# Interface mutations in a minibinder against a Flavihumibacter tRNA_anti-like protein

## The target surface

The binder covers a set of strands and adjoining loops on a tRNA_anti-like protein from an unclassified Flavihumibacter. This surface combines a leucine-bearing loop, a largely acidic flank and a patch of uncharged polar side chains. All structures and binding outcomes described here are computed predictions, not measurements.

Target sequence, possibly one domain of the protein: MAIAIGAGYILYEYRKLPADLTERKADFSMSAKKLAEEFHLNEALAEQNYTGKILEVSGPVKEINSEEYLMILGDSSYPVMISCALKPGGEKLILNEGTKANVVIRGVCTGYLLDVQLNNGVIINKN

Starting binder, 69 residues: DLEIQAKIFKPIKEFIDREMEEDIEKELKENEESGLSEEEIVIMVREEYRKKYRGVQKLYNPFRLLELQ

Here is the predicted structure of the unmutated complex.
């Protein structure tokens, strides 16, 4: 993975693009169920705690849409799930749609709209 | 910028949440005798809204727009 090299680091800072989370330390690690439950129980508190933070979230894959760079973590028994916008190229690690029971993803929590919203997501564990 | 994004989407989020809450209340009344639990009805309505507003959720996370500039 890219180390912060002069040219690459400068381009990142100049464009204000989201960081590559593959090598970043997560601020919080938790299950998709727990994260979703916190937002469902008290949206305002959960947004205060997690928005802007790097979250490492593990859970079952409900849906993958590689054309739209979208992965939804959750279970059909949960009212709230985790909607993750994947970083372009990250979806290549999950081309086998429907074959994964659980994944671990790392993303930046951007807030909540019907589901918990993560952005710049990368898949950390495919097993 | 997450602060700017939050301000832009706040009224849209409030509208969608309000519409969904109204539909949940409506479905709870209409299904009082159906045998469905309150939780099952909430899950059903939320799944309907997840599908209905998928495009809005996508715009809420504009990662692709930033990458395509």
């Amino acid at each position: 993975m890219a180390i912060a090299i002069g040219a690459g680091y400068i381009l990142y800072e100049y464009r204000k693009l989201p960081a590559d989370l593959t090598e970043r330390k997560a601020d919080f690690s938790m299950s998709a169920k727990k994260l979703a439950e916190e937002f469902h129980l008290n949206e305002a508190l959960a947004e205060q705690n997690y928005t802007g933070k790097i979250l490492e979230v593990s859970g079952p894959v409900k849906e993958i849409n590689s054309e739209e760079y979208l992965m939804i973590l959750g279970d059909s028994s949960y009212p709230v799930m985790i909607s993750c916008a994947l970083k372009p190229g990250g979806e290549k690690l999950i081309l086998n749609e429907g074959t994964k029971a659980n994944v671990v993803i790392r993303g930046v929590c951007t807030g909540y709209l019907l589901d918990v919203q993560l952005n710049n997501g990368v898949i950390i564990n495919k097993n | 910028d997450l602060e700017i994004q939050a301000k832009i989407f706040k009224p849209i989020k409030e509208f969608i949440d309000r519409e969904m809450e109204e539909d949940i209340e409506k479905e709870l009344k209409e299904n009082e005798e159906s045998g469905l639990s309150e939780e099952e009805i909430v899950i059903m309505v939320r799944e309907e809204y997840r599908k209905k507003y998928r495009g809005v959720q996508k715009l809420y996370n504009p990662f692709r727009l930033l990458e395509l500039q």

Both binder helices meet the target loop containing Leu113, Leu114 and Asp115. Helix 2 also runs past target Lys62, Glu63 and Glu68 and reaches the polar strand residues Thr110, Gln117 and Asn119. Each mutant is made from and compared with the incumbent, the best design up to that point.

## Along helix 2

Mutant 1 combines R54A, N61V, F63Y and R64I and is predicted to be neutral. The binder gives up salt bridges to target Glu63 and Glu68, the hydrogen bonds of its Asn61 and the packing of its Phe63. In a shifted pose, the new Val61 and Ile64 rest against target Thr110, which may compensate. The starting design remains the incumbent.

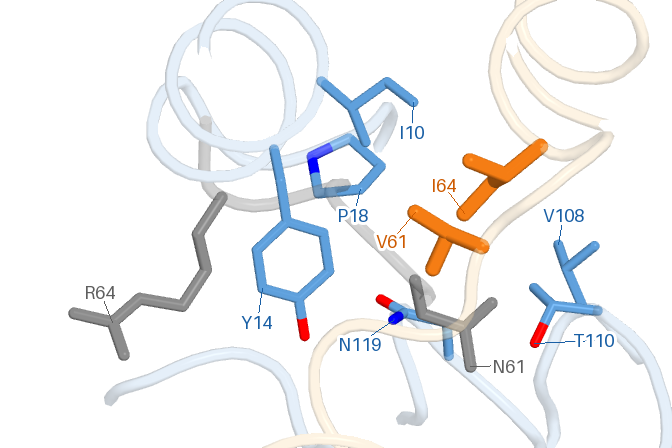
R64I and N61V near target Tyr14 and Thr110, with the old binder overlaid on the new pose, old side chains in gray, new ones in orange and target residues in blue. Throughout, dashed lines are the polar contacts of just the one model drawn; some don't hold up in repeat predictions, and the text doesn't count them.

For mutant 2, with I43Q, P62N and F63L, the prediction is strongly beneficial. Binder Asn62 gains a hydrogen bond to target Asn119, while Gln43 only grazes the target and Leu63 has no stable partner. The pose shifts, bringing binder Arg54 against target Leu70 and binder Tyr60 against target Tyr112. Removing a proline may also regularize helix 2, although no mutation can be credited alone. This mutant becomes the incumbent.

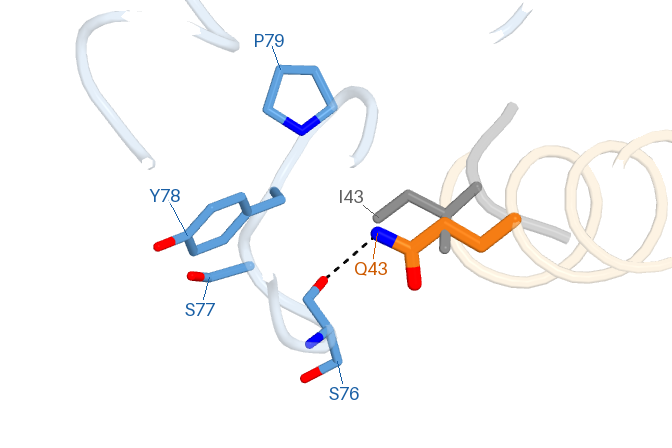
I43Q beside target Ser76, Ser77, Tyr78 and Pro79.

E47L, Y53H and E67H, together in mutant 3, are predicted to be deleterious. Binder Leu47 cannot keep the salt bridge to target Lys62, and binder His53 offers target Leu114 a smaller, more polar ring. Either change could account for the decline, whereas binder position 67 has no lasting contact before or after.

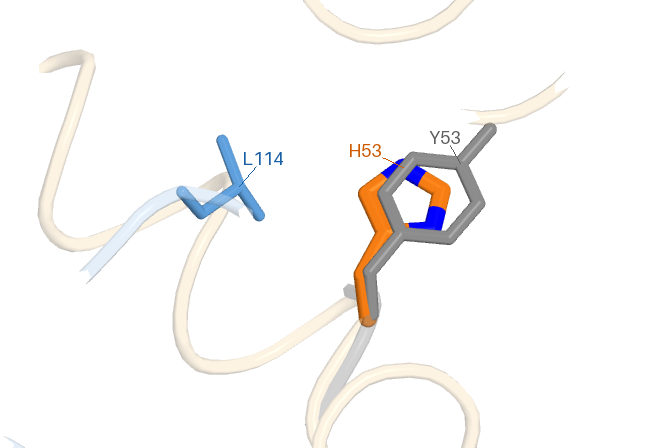
Y53H next to target Leu114.

Mutant 4 carries R46W, V56Q and N61V and is predicted to be strongly deleterious. In the incumbent, binder Asn61 hydrogen-bonds to target Thr110, Gln117, Asn119 and the Leu118 backbone. Valine retains only packing, probably leaving polar groups unsatisfied. Binder Trp46 likewise trades hydrogen bonds for packing, and binder position 56 remains at the fringe of target Leu113.

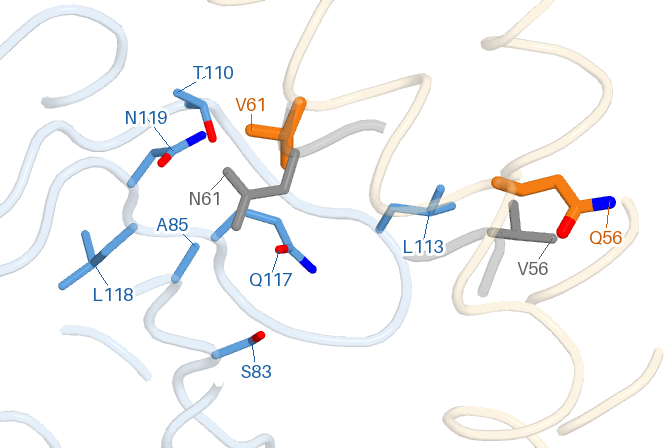
N61V and V56Q with target Thr110, Leu113, Gln117 and Asn119.

## Around target Asp115 and the polar strands

Mutant 5 introduces R54K, Q57E, R64L and L66M, with a neutral predicted effect. The salt bridge from binder position 54 moves from target Glu63 to Glu68. Binder Glu57 hydrogen-bonds to target Gln117, perhaps offsetting repulsion from nearby Asp115, and binder Leu64 still leans on target Thr110 without arginine's hydrogen bond. None of these mutations is retained.

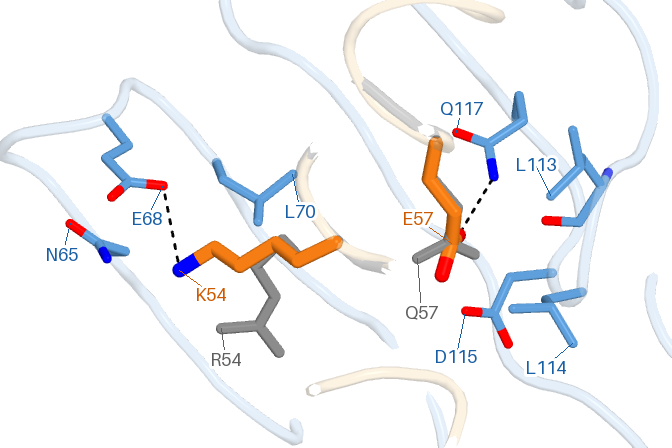
Q57E and R54K with target Glu68, Leu114, Asp115 and Gln117.

The set E47D, V56Q, Q57W and L65N in mutant 6 is predicted to be strongly deleterious. Binder Trp57 lies against target Leu70 and Leu113 but loses glutamine's hydrogen bonds, and binder Asn65 gives up packing with target Val108 and Thr110. Binder Asp47 keeps its salt bridge, so excess bulk at 57 or lost nonpolar surface at 65 seems a likelier cause.

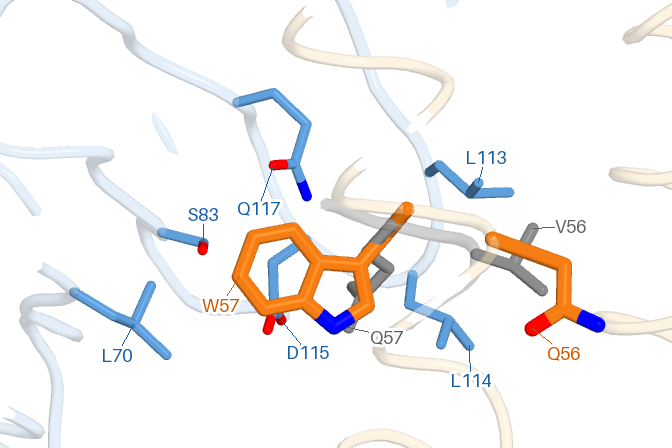
Q57W and V56Q near target Leu70, Leu113 and Asp115.

Mutant 7, bearing Q43E, R50M, N61D and R64L, is predicted to be deleterious. Binder Met50 touches target Asp115 but cannot replace arginine's salt bridge. Binder Asp61 keeps hydrogen bonds to target Thr110 and Asn119 while losing those to Gln117 and the Leu118 backbone, plausibly because a carboxylate lacks the amide's donor group.

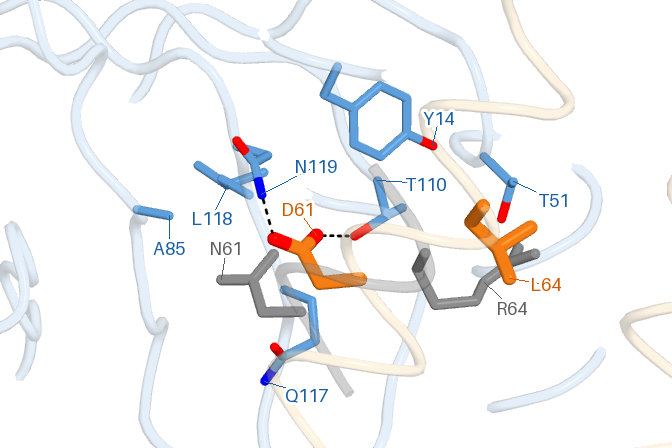
N61D and R64L with target Thr110, Gln117, Leu118 and Asn119.

With I16M, L63M, L65H and L68V, mutant 8 is predicted to be neutral. Binder His65 extends its contacts to target Pro18 and Asn120, and binder Met16 reaches target Leu113. The shorter Val68 withdraws from target Thr51 and Thr110, so gains and losses in packing may cancel.

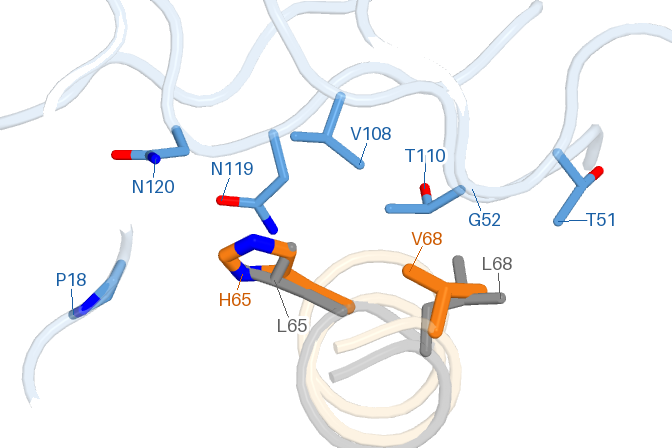
L65H and L68V among target Pro18, Thr51, Gly52, Thr110 and Asn120.

Mutant 9 contains R46W, K51E, Q57M and L63F, and the prediction is neutral. Binder Trp46 settles against target His40, Pro79 and Val80 while preserving a hydrogen bond to the Leu114 backbone. Binder Met57 lies along target Leu113 to Asp115, suggesting that flexible packing can replace glutamine's hydrogen bonds. The other two mutated residues make no persistent contact.

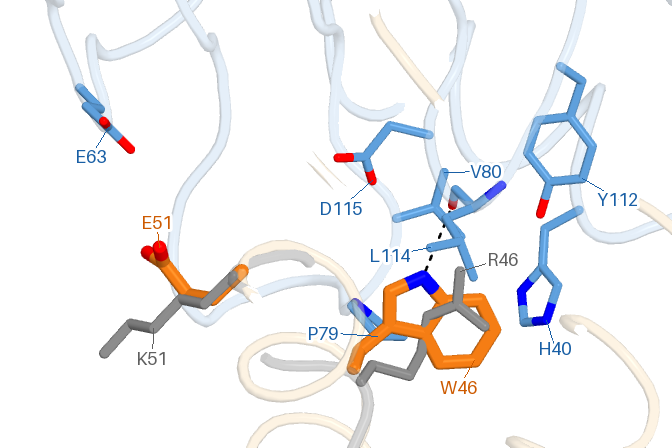
R46W and K51E with target His40, Glu63, Pro79, Val80 and Leu114.

In mutant 10, Q43E, E47Y, N61E and L63Q are predicted to be strongly deleterious. Binder Glu43 takes over the salt bridge to target Lys62 from binder position 47. Binder Glu61, however, hydrogen-bonds only to target Asn119, suggesting that a longer, charged side chain fits this site poorly. The bridge from binder Arg54 to target Glu63 also disappears.

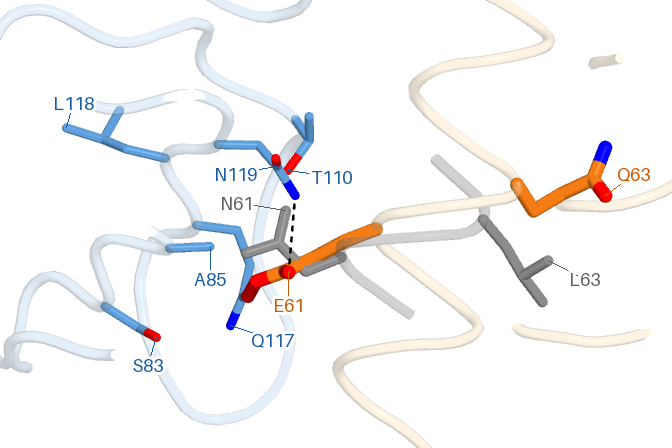
N61E and L63Q near target Thr110, Gln117 and Asn119.

## The leucine loop and its surroundings

Mutant 11 brings together Q5E, M20D, L63F and E67D and is predicted to be deleterious. Of these binder positions, only 20 makes appreciable contact. Replacing its methionine with aspartate puts a charge against target Leu114, where shedding water is probably costly.

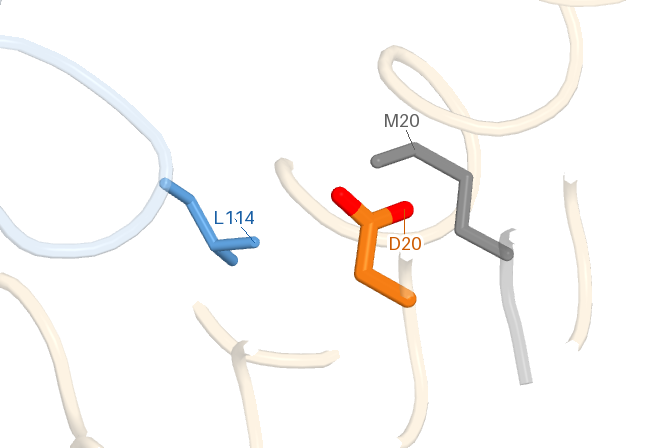
M20D beside target Leu114.

Y49L, Q57A and N62A give mutant 12 a neutral prediction. Binder Leu49 covers target Leu114 as tyrosine does. The alanines lose the hydrogen bonds of binder Gln57 and Asn62, which therefore appear dispensable here, although new packing against target Ile10, Tyr14 and Leu17 may mask a cost.

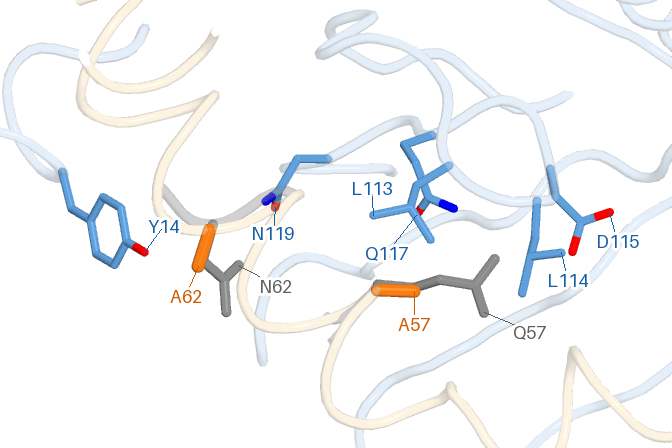
Q57A and N62A with target Tyr14, Leu113, Gln117 and Asn119.

Mutant 13, comprising Y49E, N61A and E67Q, is predicted to be deleterious. Binder Ala61 loses asparagine's hydrogen-bond network and scarcely reaches the target strands, while binder Glu49 places a charge against target Leu114. Both are plausible liabilities, and their effects cannot be separated.

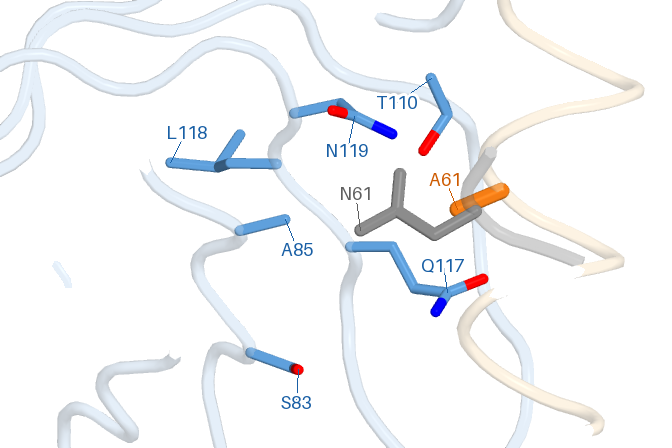
N61A facing target Thr110, Gln117, Leu118 and Asn119.

For Q57R, R64H and Q69M in mutant 14, the predicted effect is strongly deleterious. Binder Arg57 gains a salt bridge to target Asp115, His64 preserves the binder's contacts with target Thr110, and binder Met69 meets target Leu17. These contacts do not explain so large a decline. Position 57 does lose its hydrogen bond to the target Leu113 backbone, and binder Arg54 leaves target Leu70, possibly reflecting crowding.

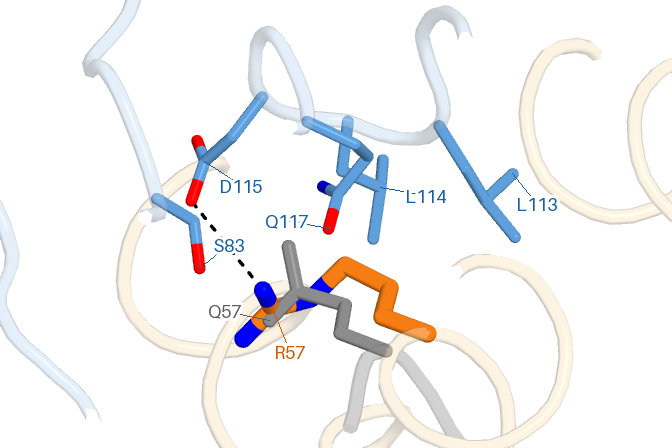
Q57R near target Leu113, Leu114 and Asp115.

Mutant 15 carries Q43R, V56I, Q57M and L66M and is predicted to be neutral. Binder Arg43 hydrogen-bonds to the target Ser76 backbone and contacts Ser77 and Pro79, with no net gain for the mutant. Binder Met57 again follows the leucine loop, while binder Ile56 stays peripheral.

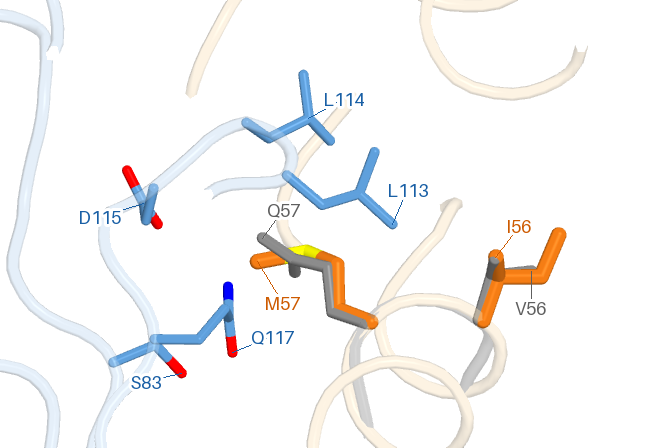
Q57M and V56I alongside target Leu113, Leu114 and Asp115.

The combination I4V, E47D, Y49W and L66F in mutant 16 is predicted to be neutral. Binder Asp47 maintains the bridge to target Lys62 and binder Trp49 still covers target Leu114, so the relevant chemistry seems conserved. A new contact between binder Phe66 and target Tyr14 brings no evident advantage.

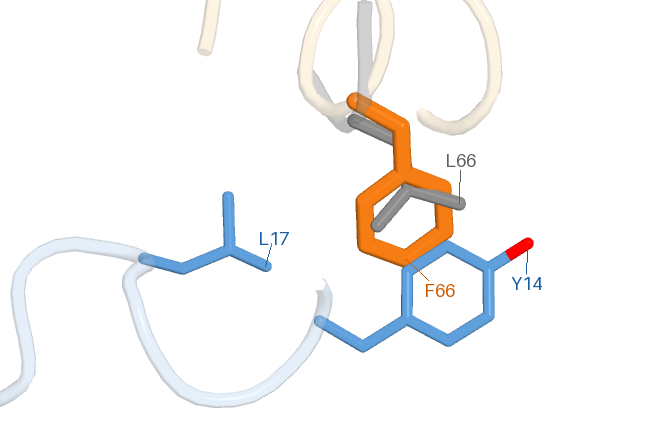
L66F with target Tyr14 and Leu17.

## The charged flank and the patch around target Val108

Mutant 17 introduces I16R, E47K, R50E and Q69N and is predicted to be strongly deleterious. The charge reversals remove salt bridges to target Lys62 and Asp115, and binder Glu50 now sits near target Glu63 and Asp115, where repulsion is likely. Binder Arg16 also brings charge to target Leu114, and binder Lys13 loses its bonds to target Glu47 and Tyr112.

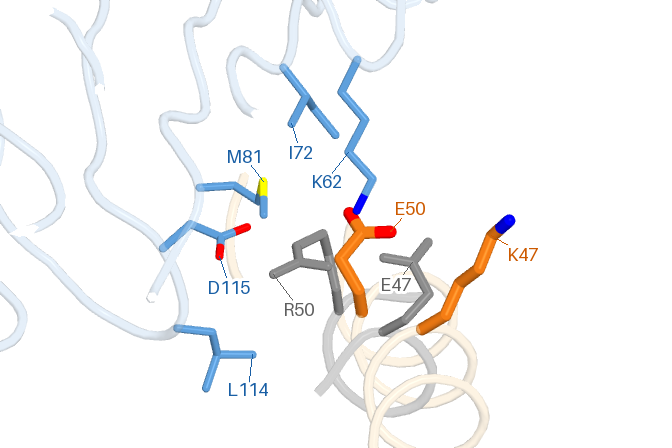
R50E and E47K near target Lys62, Met81 and Asp115.

In mutant 18, D17N, Y49L, K58I and L65F are predicted to be beneficial. Binder Phe65 keeps leucine's contacts with target Val108, Thr110 and Asn119 and adds Asn120. Binder Ile58 exchanges a salt bridge with target Glu68 for packing, Leu49 stays on target Leu114, and Asn17 has no stable target partner. Binder Ile12 and Ile16 also close onto target Leu113. Improved nonpolar coverage may explain the joint gain, and this mutant replaces mutant 2 as the incumbent.

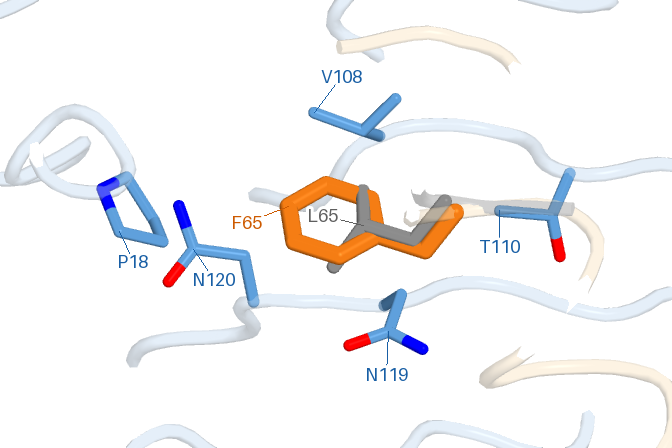
L65F among target Val108, Thr110, Asn119 and Asn120.

Mutant 19, with I12T, R46M, L49K and F65L, is predicted to be deleterious. Binder Met46 still touches target Val80 but loses arginine's hydrogen bonds and its salt bridge to target Asp115. Binder Thr12 releases target Leu113, binder Leu65 no longer reaches target Asn120, and binder Lys49 sets a charge beside target Leu114. Any of these could contribute, and the incumbent stands.

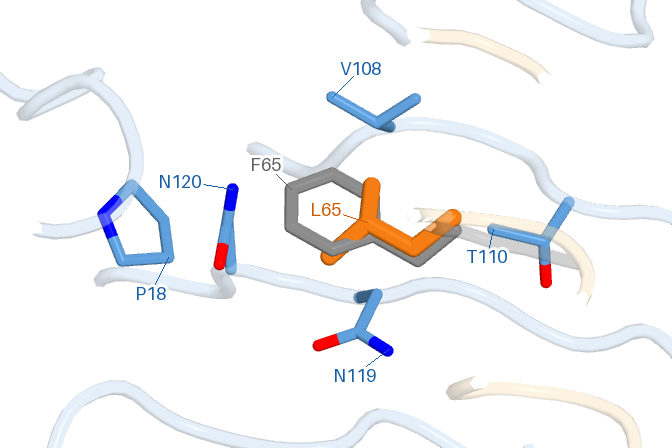
F65L among target Val108, Thr110, Asn119 and Asn120.

## The interface as a whole

The best design is mutant 18, which carries D17N, I43Q, Y49L, K58I, P62N, F63L and L65F. Together these are predicted to be strongly beneficial relative to the start, and the interface is modelled with confidence.

Its sequence is: DLEIQAKIFKPIKEFINREMEEDIEKELKENEESGLSEEEIVQMVREELRKKYRGVQILYNNLRFLELQ

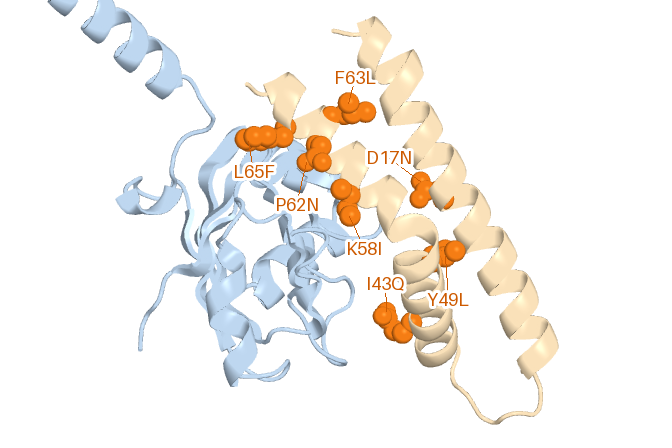
The final complex, with the target in pale blue, the binder in pale orange and side chains that differ from the start as orange spheres.

Because every mutant changes several residues, preferences at single positions are inferences. The predictions favor nonpolar cover for target Leu113 and Leu114, supplied by binder Ile12, Ile16 and Leu49, with aromatic residues also tolerated at 49. Every mutant placing a charge at binder position 16, 20 or 49 fares worse. Beside this loop, they favor complementary charges: binder Arg46 and Arg50 toward target Asp115, an acid at binder position 47 toward target Lys62, and the unmutated binder Lys13 toward target Glu43 and Glu47.

On the polar strands, the predictions favor the compact amide of binder Asn61, which can both donate and accept hydrogen bonds. Its replacement is tolerated in the starting background, but accompanies a decline in every case after the pose shift of mutant 2. Binder position 65 suits leucine or a ring, with phenylalanine in the best design. Binder position 57 accepts glutamine, glutamate, methionine or alanine. Tryptophan or arginine there, and glutamine at 56, appear only in mutants predicted to be strongly deleterious and are best avoided.